Engineer: What surface of the target does this nanobody cover?

Analyst: A loop and neighbouring helices of a peptidoglycan binding-like domain-containing protein from Flavonifractor. All structures and binding changes here are computed, not measured in a lab.

Engineer: The target sequence is: MYDWTPIPPGGRSAALQPAQAMFLELSQVLNGPQPGPVDGRHSGTSIQNVLWLQRMLGQAQTGVLDGPLFFRLAHLHRLCRRCGGT

The starting nanobody, numbered sequentially, is: EVQLVESGGGLVQPGGSLRLSCAASGVTISTAAVGWFRQAPGKGREFVATHQISGGSDRTNYADSVKGRFTISRDNAGNSVYLQMNSLRAEDTAVYYCLFNELIVRDGIEVRKYWGQGTQVTVSS

Each mutant is compared with the template, the best design so far. Binder Asn101 grazes target Val29, Leu30, Cys80 and Cys83, while binder Ile109 rests on target Leu57, Leu76 and Leu79. Would p.Asn101Gln/p.Ile109Phe be preferred?

Analyst: No, the template is predicted to bind better. No reliable pose emerges, so contacts cannot explain why.

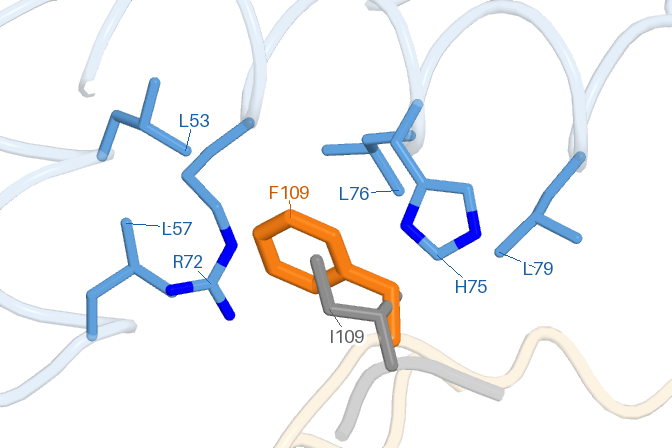
The p.Ile109Phe change near target Leu57, Leu76 and Leu79, with the old side chain gray, the new orange and target residues blue. Only one of the repeated predictions is pictured each time, with dashes for its possible hydrogen bonds; some don't hold up in repeat predictions, and the text doesn't count them.

Engineer: Binder Ile53 hydrogen-bonds through its backbone to target Asn31. Does p.Ile53Asn/p.Asn101Trp improve affinity?

Analyst: No, predicted affinity is far poorer, and the pose is uncertain. Tryptophan may crowd position 101, though neither change is isolated.

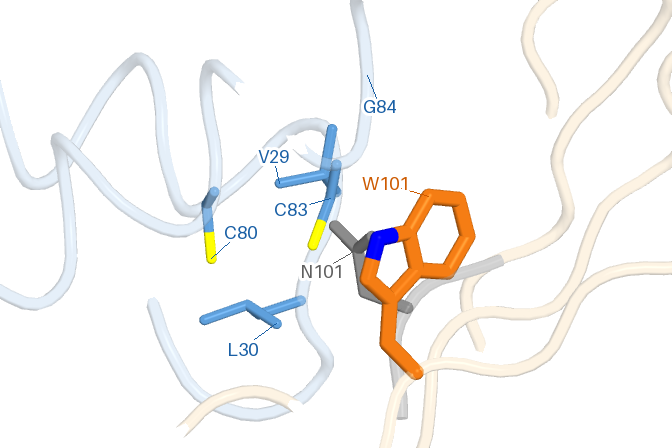
The p.Asn101Trp change near target Val29, Leu30 and Cys83.

Engineer: Binder Ala32 skims target Asn31, and binder Thr50 lies against target Gln28, bonding to its backbone. How does p.Ala32Tyr/p.Thr50Asn rate?

Analyst: It helps predicted binding and becomes the template. Tyr32 still only skims, but Asn50 also bonds to target Ser27's backbone, and binder Gln52 gains contacts with target Asn31 and Gly32. The longer amide plausibly reaches more backbone, though both changes may contribute.

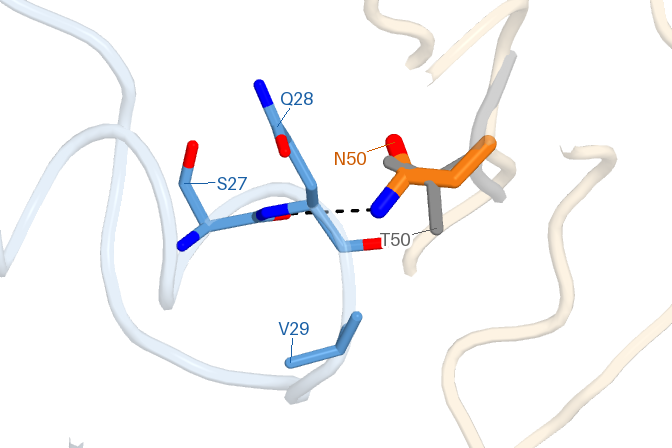
The p.Thr50Asn change beside target Ser27 and Gln28.

Engineer: Binder Gln52 now touches target Asn31 and hydrogen-bonds to Gln34 and the backbone of Ser27, Leu30, Gly32 and Pro33. Binder Lys113 bonds to target Cys80's backbone and meets Cys83 and Gly84. Which way does p.Gln52Asn/p.Lys113Val shift affinity?

Analyst: Downward, by prediction. Asn52 keeps only target Leu30, and Val113 only Cys83, although binder Ser54 picks up target Gln34. Both replacements probably lack reach.

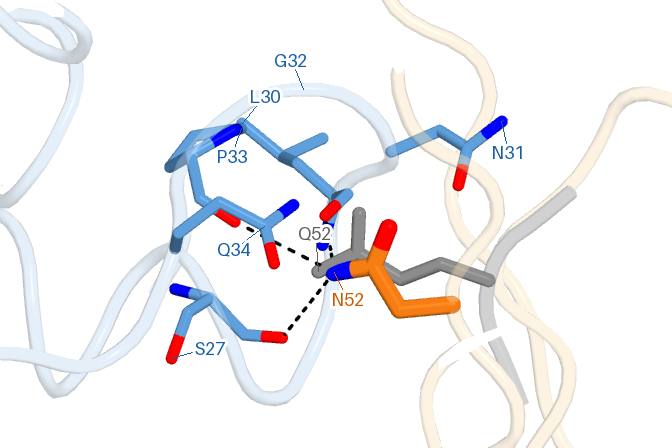
The p.Gln52Asn change beside target Ser27 and Leu30 through Gln34.

Engineer: Binder Ile109 covers those target leucines, and binder Val111 sits on target Leu79 and Cys80. Would p.Ile109Glu/p.Val111Tyr be preferred?

Analyst: No, the prediction favors the template. Glu109 forms a salt bridge with target Arg72 but gives up the leucines, while Tyr111 adds target Cys83. An exposed charge pair may not repay the lost hydrophobic burial.

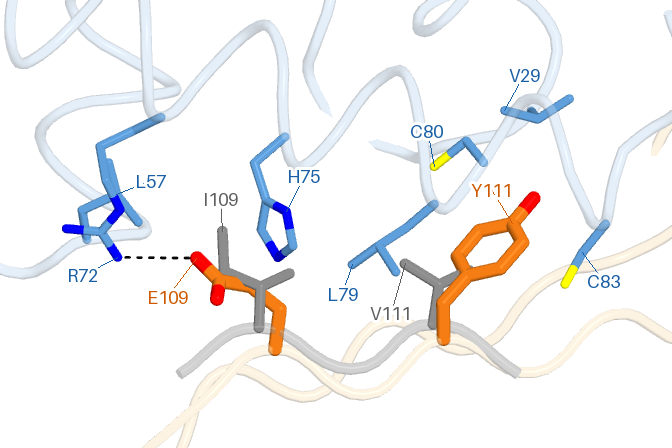
The p.Ile109Glu/p.Val111Tyr changes near target Leu57, Arg72, Leu79 and Cys83.

Engineer: Binder Arg59 leans on and bonds to target Gln34, beside Gln52's loop network. Does p.Gln52Arg/p.Arg59Glu improve affinity?

Analyst: No, computed affinity is poorer. Arg52 holds only target Pro33 and Gln34, and Glu59 scarcely reaches Gln34. Arginine's side chain donates hydrogen bonds but cannot also accept them as glutamine does, which may matter here.

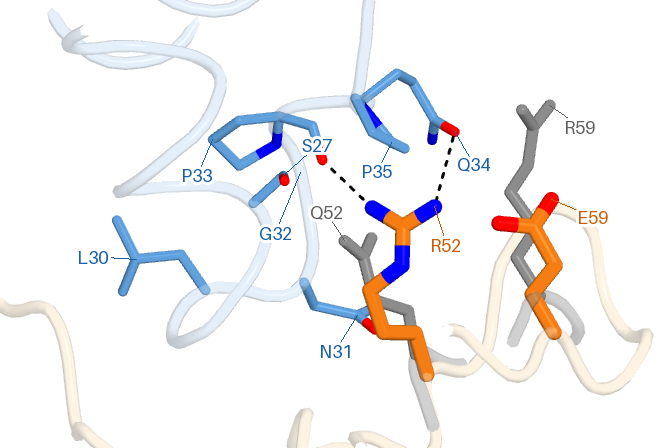
The p.Gln52Arg/p.Arg59Glu changes near target Pro33 and Gln34.

Engineer: Binder Gln52 and Ile53 both bond to that target loop. How does p.Gln52Tyr/p.Ile53His rate?

Analyst: It hurts predicted binding badly. His53 preserves the backbone bond to target Asn31, but Tyr52 merely brushes target Asn31, Pro33 and Pro35. The ring seems unable to replace the amide's hydrogen bonds.

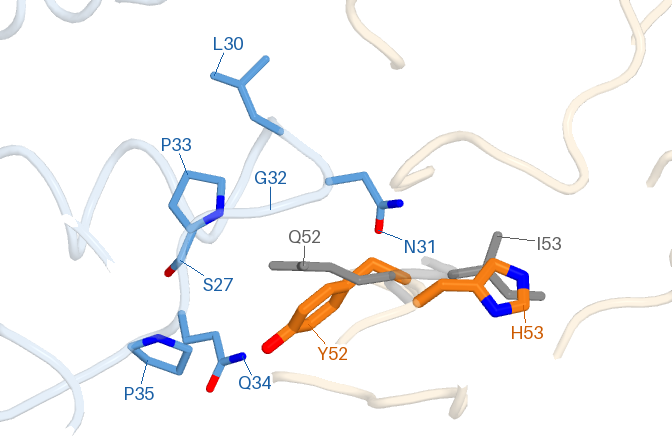
The p.Gln52Tyr/p.Ile53His changes near target Asn31, Pro33 and Pro35.

Engineer: At those same loop-binding positions, which way does p.Gln52Pro/p.Ile53Phe move affinity?

Analyst: Sharply downward in the model, with no dependable pose. Proline has no polar side chain and restricts the backbone, either of which could contribute.

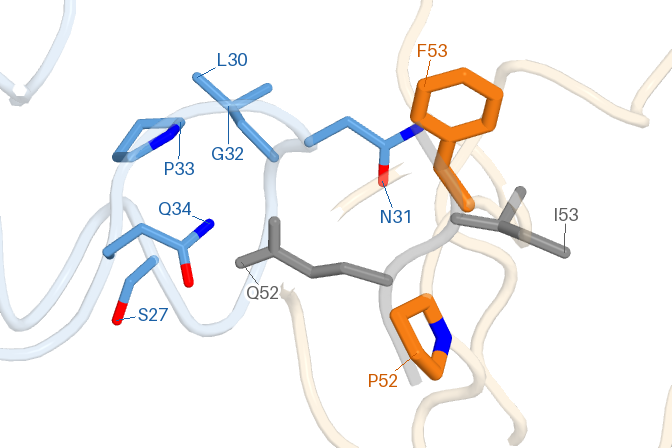
The p.Gln52Pro/p.Ile53Phe changes beside target Leu30 through Gln34.

Engineer: Binder Leu103 nestles against target Leu30, Trp52 and Met56, while binder Arg112 has no lasting contact. Would p.Leu103Arg/p.Arg112Trp be preferred?

Analyst: No, the template is expected to bind far better. The mutant cannot be placed reliably, but a charge in that oily patch is a plausible cost.

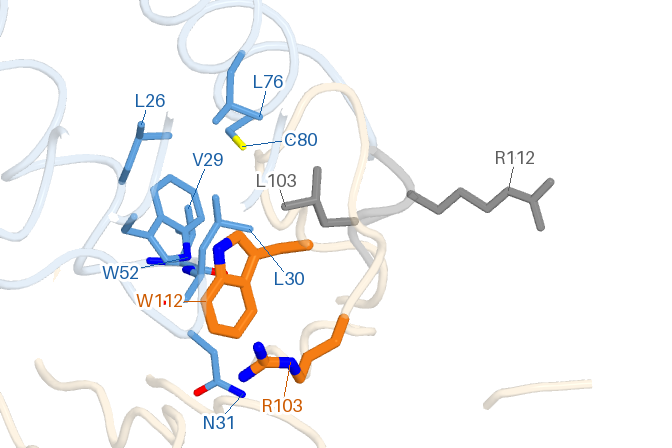
The p.Leu103Arg/p.Arg112Trp changes laid onto the template's pose, near target Leu30 and Trp52.

Engineer: Binder Tyr32 skims target Asn31, and binder Gln52 bonds along the loop. Does p.Tyr32Ala/p.Gln52Gly improve affinity?

Analyst: No, predicted affinity is much poorer, and the pose is unresolved. The starting design has a pose with Ala32, so losing glutamine's side chain is the likelier cause.

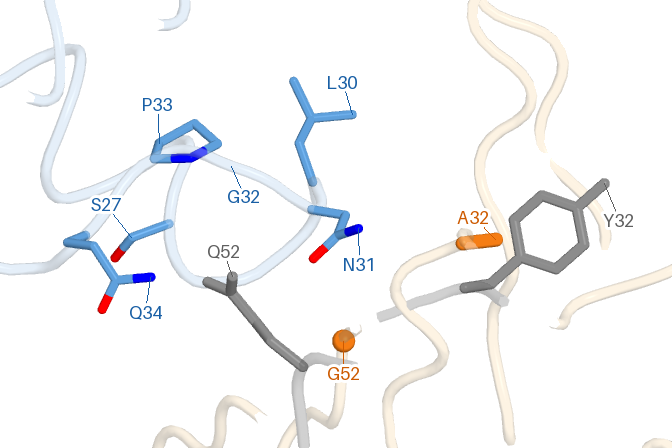
The p.Tyr32Ala/p.Gln52Gly changes beside target Leu30 through Gln34.

Engineer: Binder Ile109 and Val111 together cover target Leu57, Leu76, Leu79 and Cys80. How does p.Ile109Gly/p.Val111Thr rate?

Analyst: It hurts greatly in the prediction, leaving no trustworthy pose. Removing one side chain and making the other polar probably strips away hydrophobic packing.

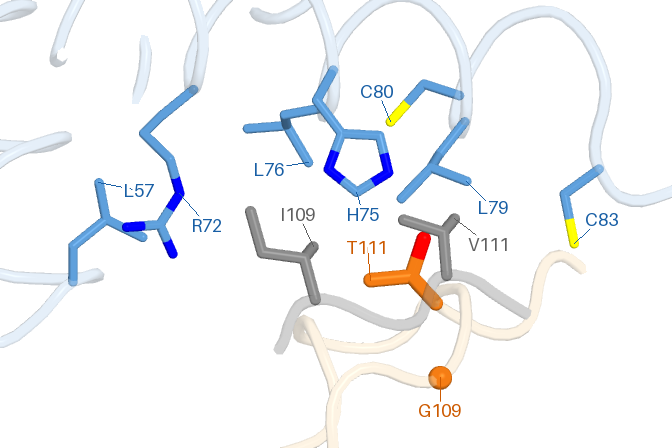
The p.Ile109Gly/p.Val111Thr changes laid onto the template's pose, near target Leu57, Leu76, Leu79 and Cys80.

Engineer: Binder Val105 touches target Met56, and binder Arg112 has no steady partner. Which way does p.Val105Tyr/p.Arg112Leu shift affinity?

Analyst: Downward, as modelled. Tyr105 keeps target Met56 and Leu112 finds no partner, while binder Leu103 loses target Trp52 and Met56. The larger ring may displace its neighbour.

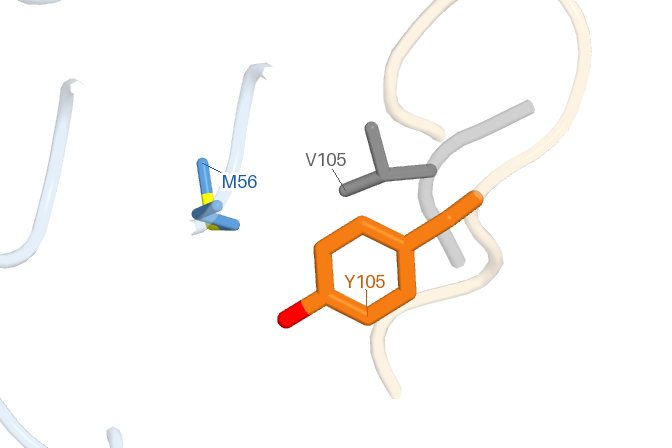
The p.Val105Tyr change beside target Met56.

Engineer: Binder Ile53 has its backbone bond to target Asn31, and binder Ile109 lies on the target leucines. Would p.Ile53Ser/p.Ile109Phe be preferred?

Analyst: Yes, it is predicted to bind better and becomes the template. Ser53 keeps the bond. Phe109 contacts target Leu57, Arg72 and Leu76, and binder Asp107 gains a backbone bond to Arg72, although binder Leu103 loses target Met56. The ring may suit this broad patch, but serine could share the credit. Phe109 also appears in the first mutant, which suggests Gln101 is the liability there.

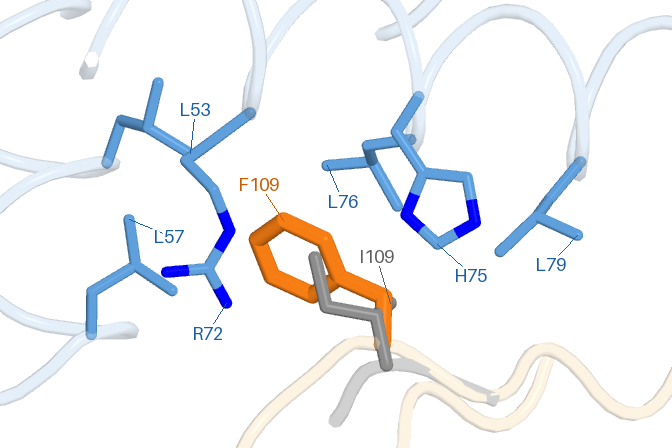
The p.Ile109Phe change near target Leu57, Arg72 and Leu76.

Engineer: Binder Tyr32 grazes target Asn31, and binder Asn50 bonds to the backbone of target Ser27 and Gln28. Does p.Tyr32Phe/p.Asn50Ser improve affinity?

Analyst: No, computed affinity is far poorer. Phe32 still grazes, but Ser50 loses target Ser27, and binder Gln52 loses its bonds to target Leu30, Gly32 and Pro33, despite new loop contacts from binder Arg59. Asn50 may help position Gln52.

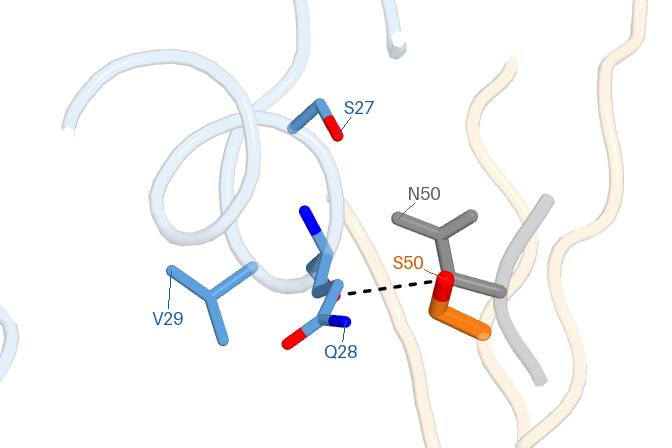
The p.Asn50Ser change beside target Ser27 and Gln28.

Engineer: Binder Thr31 bonds through its backbone to target Asn31, on the loop that binder Gln52 grips. How does p.Thr31His/p.Gln52Tyr rate?

Analyst: It hurts predicted binding severely. His31 retains the bond, while Tyr52 again only brushes the loop and binder Arg59 stops leaning on target Gln34. Tyrosine is the common suspect in both mutants carrying it.

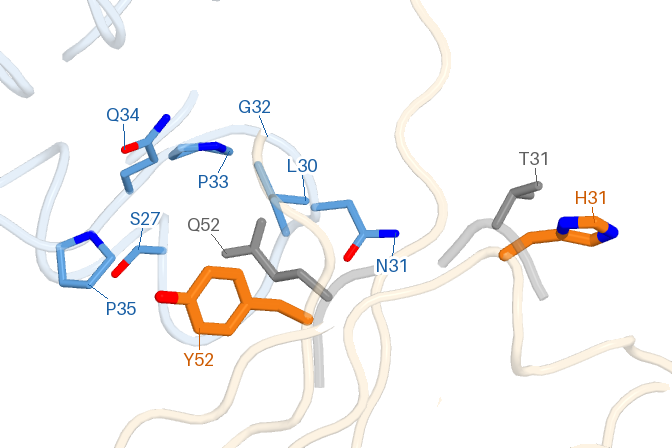
The p.Thr31His/p.Gln52Tyr changes near target Asn31, Pro33 and Gln34.

Engineer: Binder Asn50 holds target Ser27 and Gln28, and binder Phe109 spans target Leu57, Arg72 and Leu76. Which way does p.Asn50Thr/p.Phe109Leu move affinity?

Analyst: Downward, by prediction. Thr50 loses target Ser27, Leu109 keeps only Leu76, and binder Asp107's bond to target Arg72 disappears. Each replacement appears to reach less of the target.

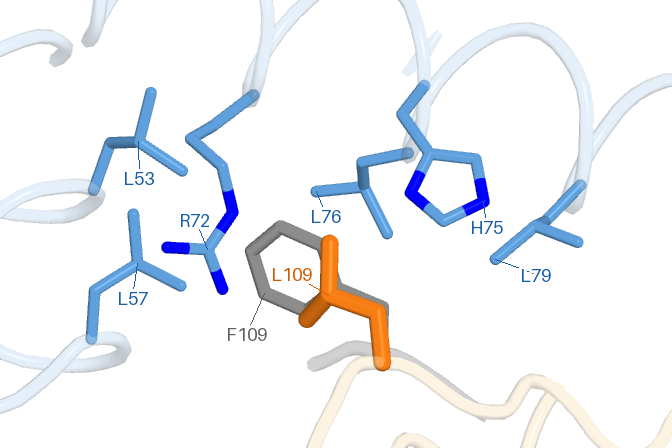
The p.Phe109Leu change near target Leu57, Arg72 and Leu76.

Engineer: Which design is best overall?

Analyst: The one carrying p.Ala32Tyr/p.Thr50Asn/p.Ile53Ser/p.Ile109Phe. It is predicted to bind far better than the start, with moderate confidence in the interface.

Its sequence is: EVQLVESGGGLVQPGGSLRLSCAASGVTISTYAVGWFRQAPGKGREFVANHQSSGGSDRTNYADSVKGRFTISRDNAGNSVYLQMNSLRAEDTAVYYCLFNELIVRDGFEVRKYWGQGTQVTVSS

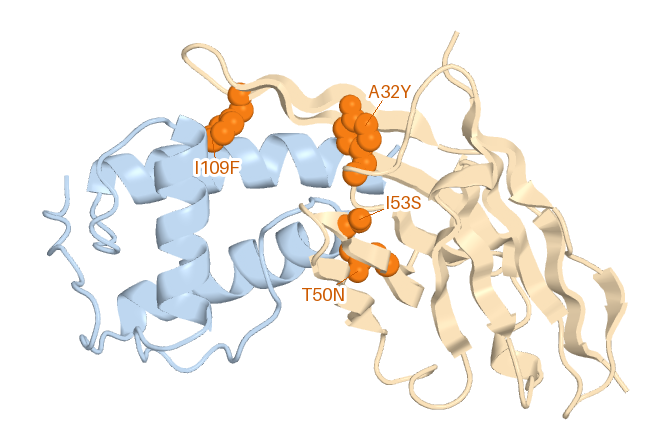
The final complex, with the target pale blue, the binder pale orange and side chains differing from the start as orange spheres.

Engineer: What does this target want from a binder?

Analyst: The predictions favor amides at binder Asn50 and Gln52, bonding to the target's backbone between Ser27 and Pro33. Binder positions 31 and 53 bond to target Asn31 through their backbones, so several side chains preserve that contact. The target's helices favor hydrophobic partners: binder Leu103 on Trp52, Val105 on Met56, Phe109 on Leu57 and Leu76, and Val111 on Leu79 and Cys80.

Because changes come in pairs, individual effects remain inferences. Still, the predictions argue against replacing binder Gln52, shortening Asn50 or Lys113, enlarging Asn101 or Val105, or trading hydrophobic packing at 103 and 109 for charge or empty space.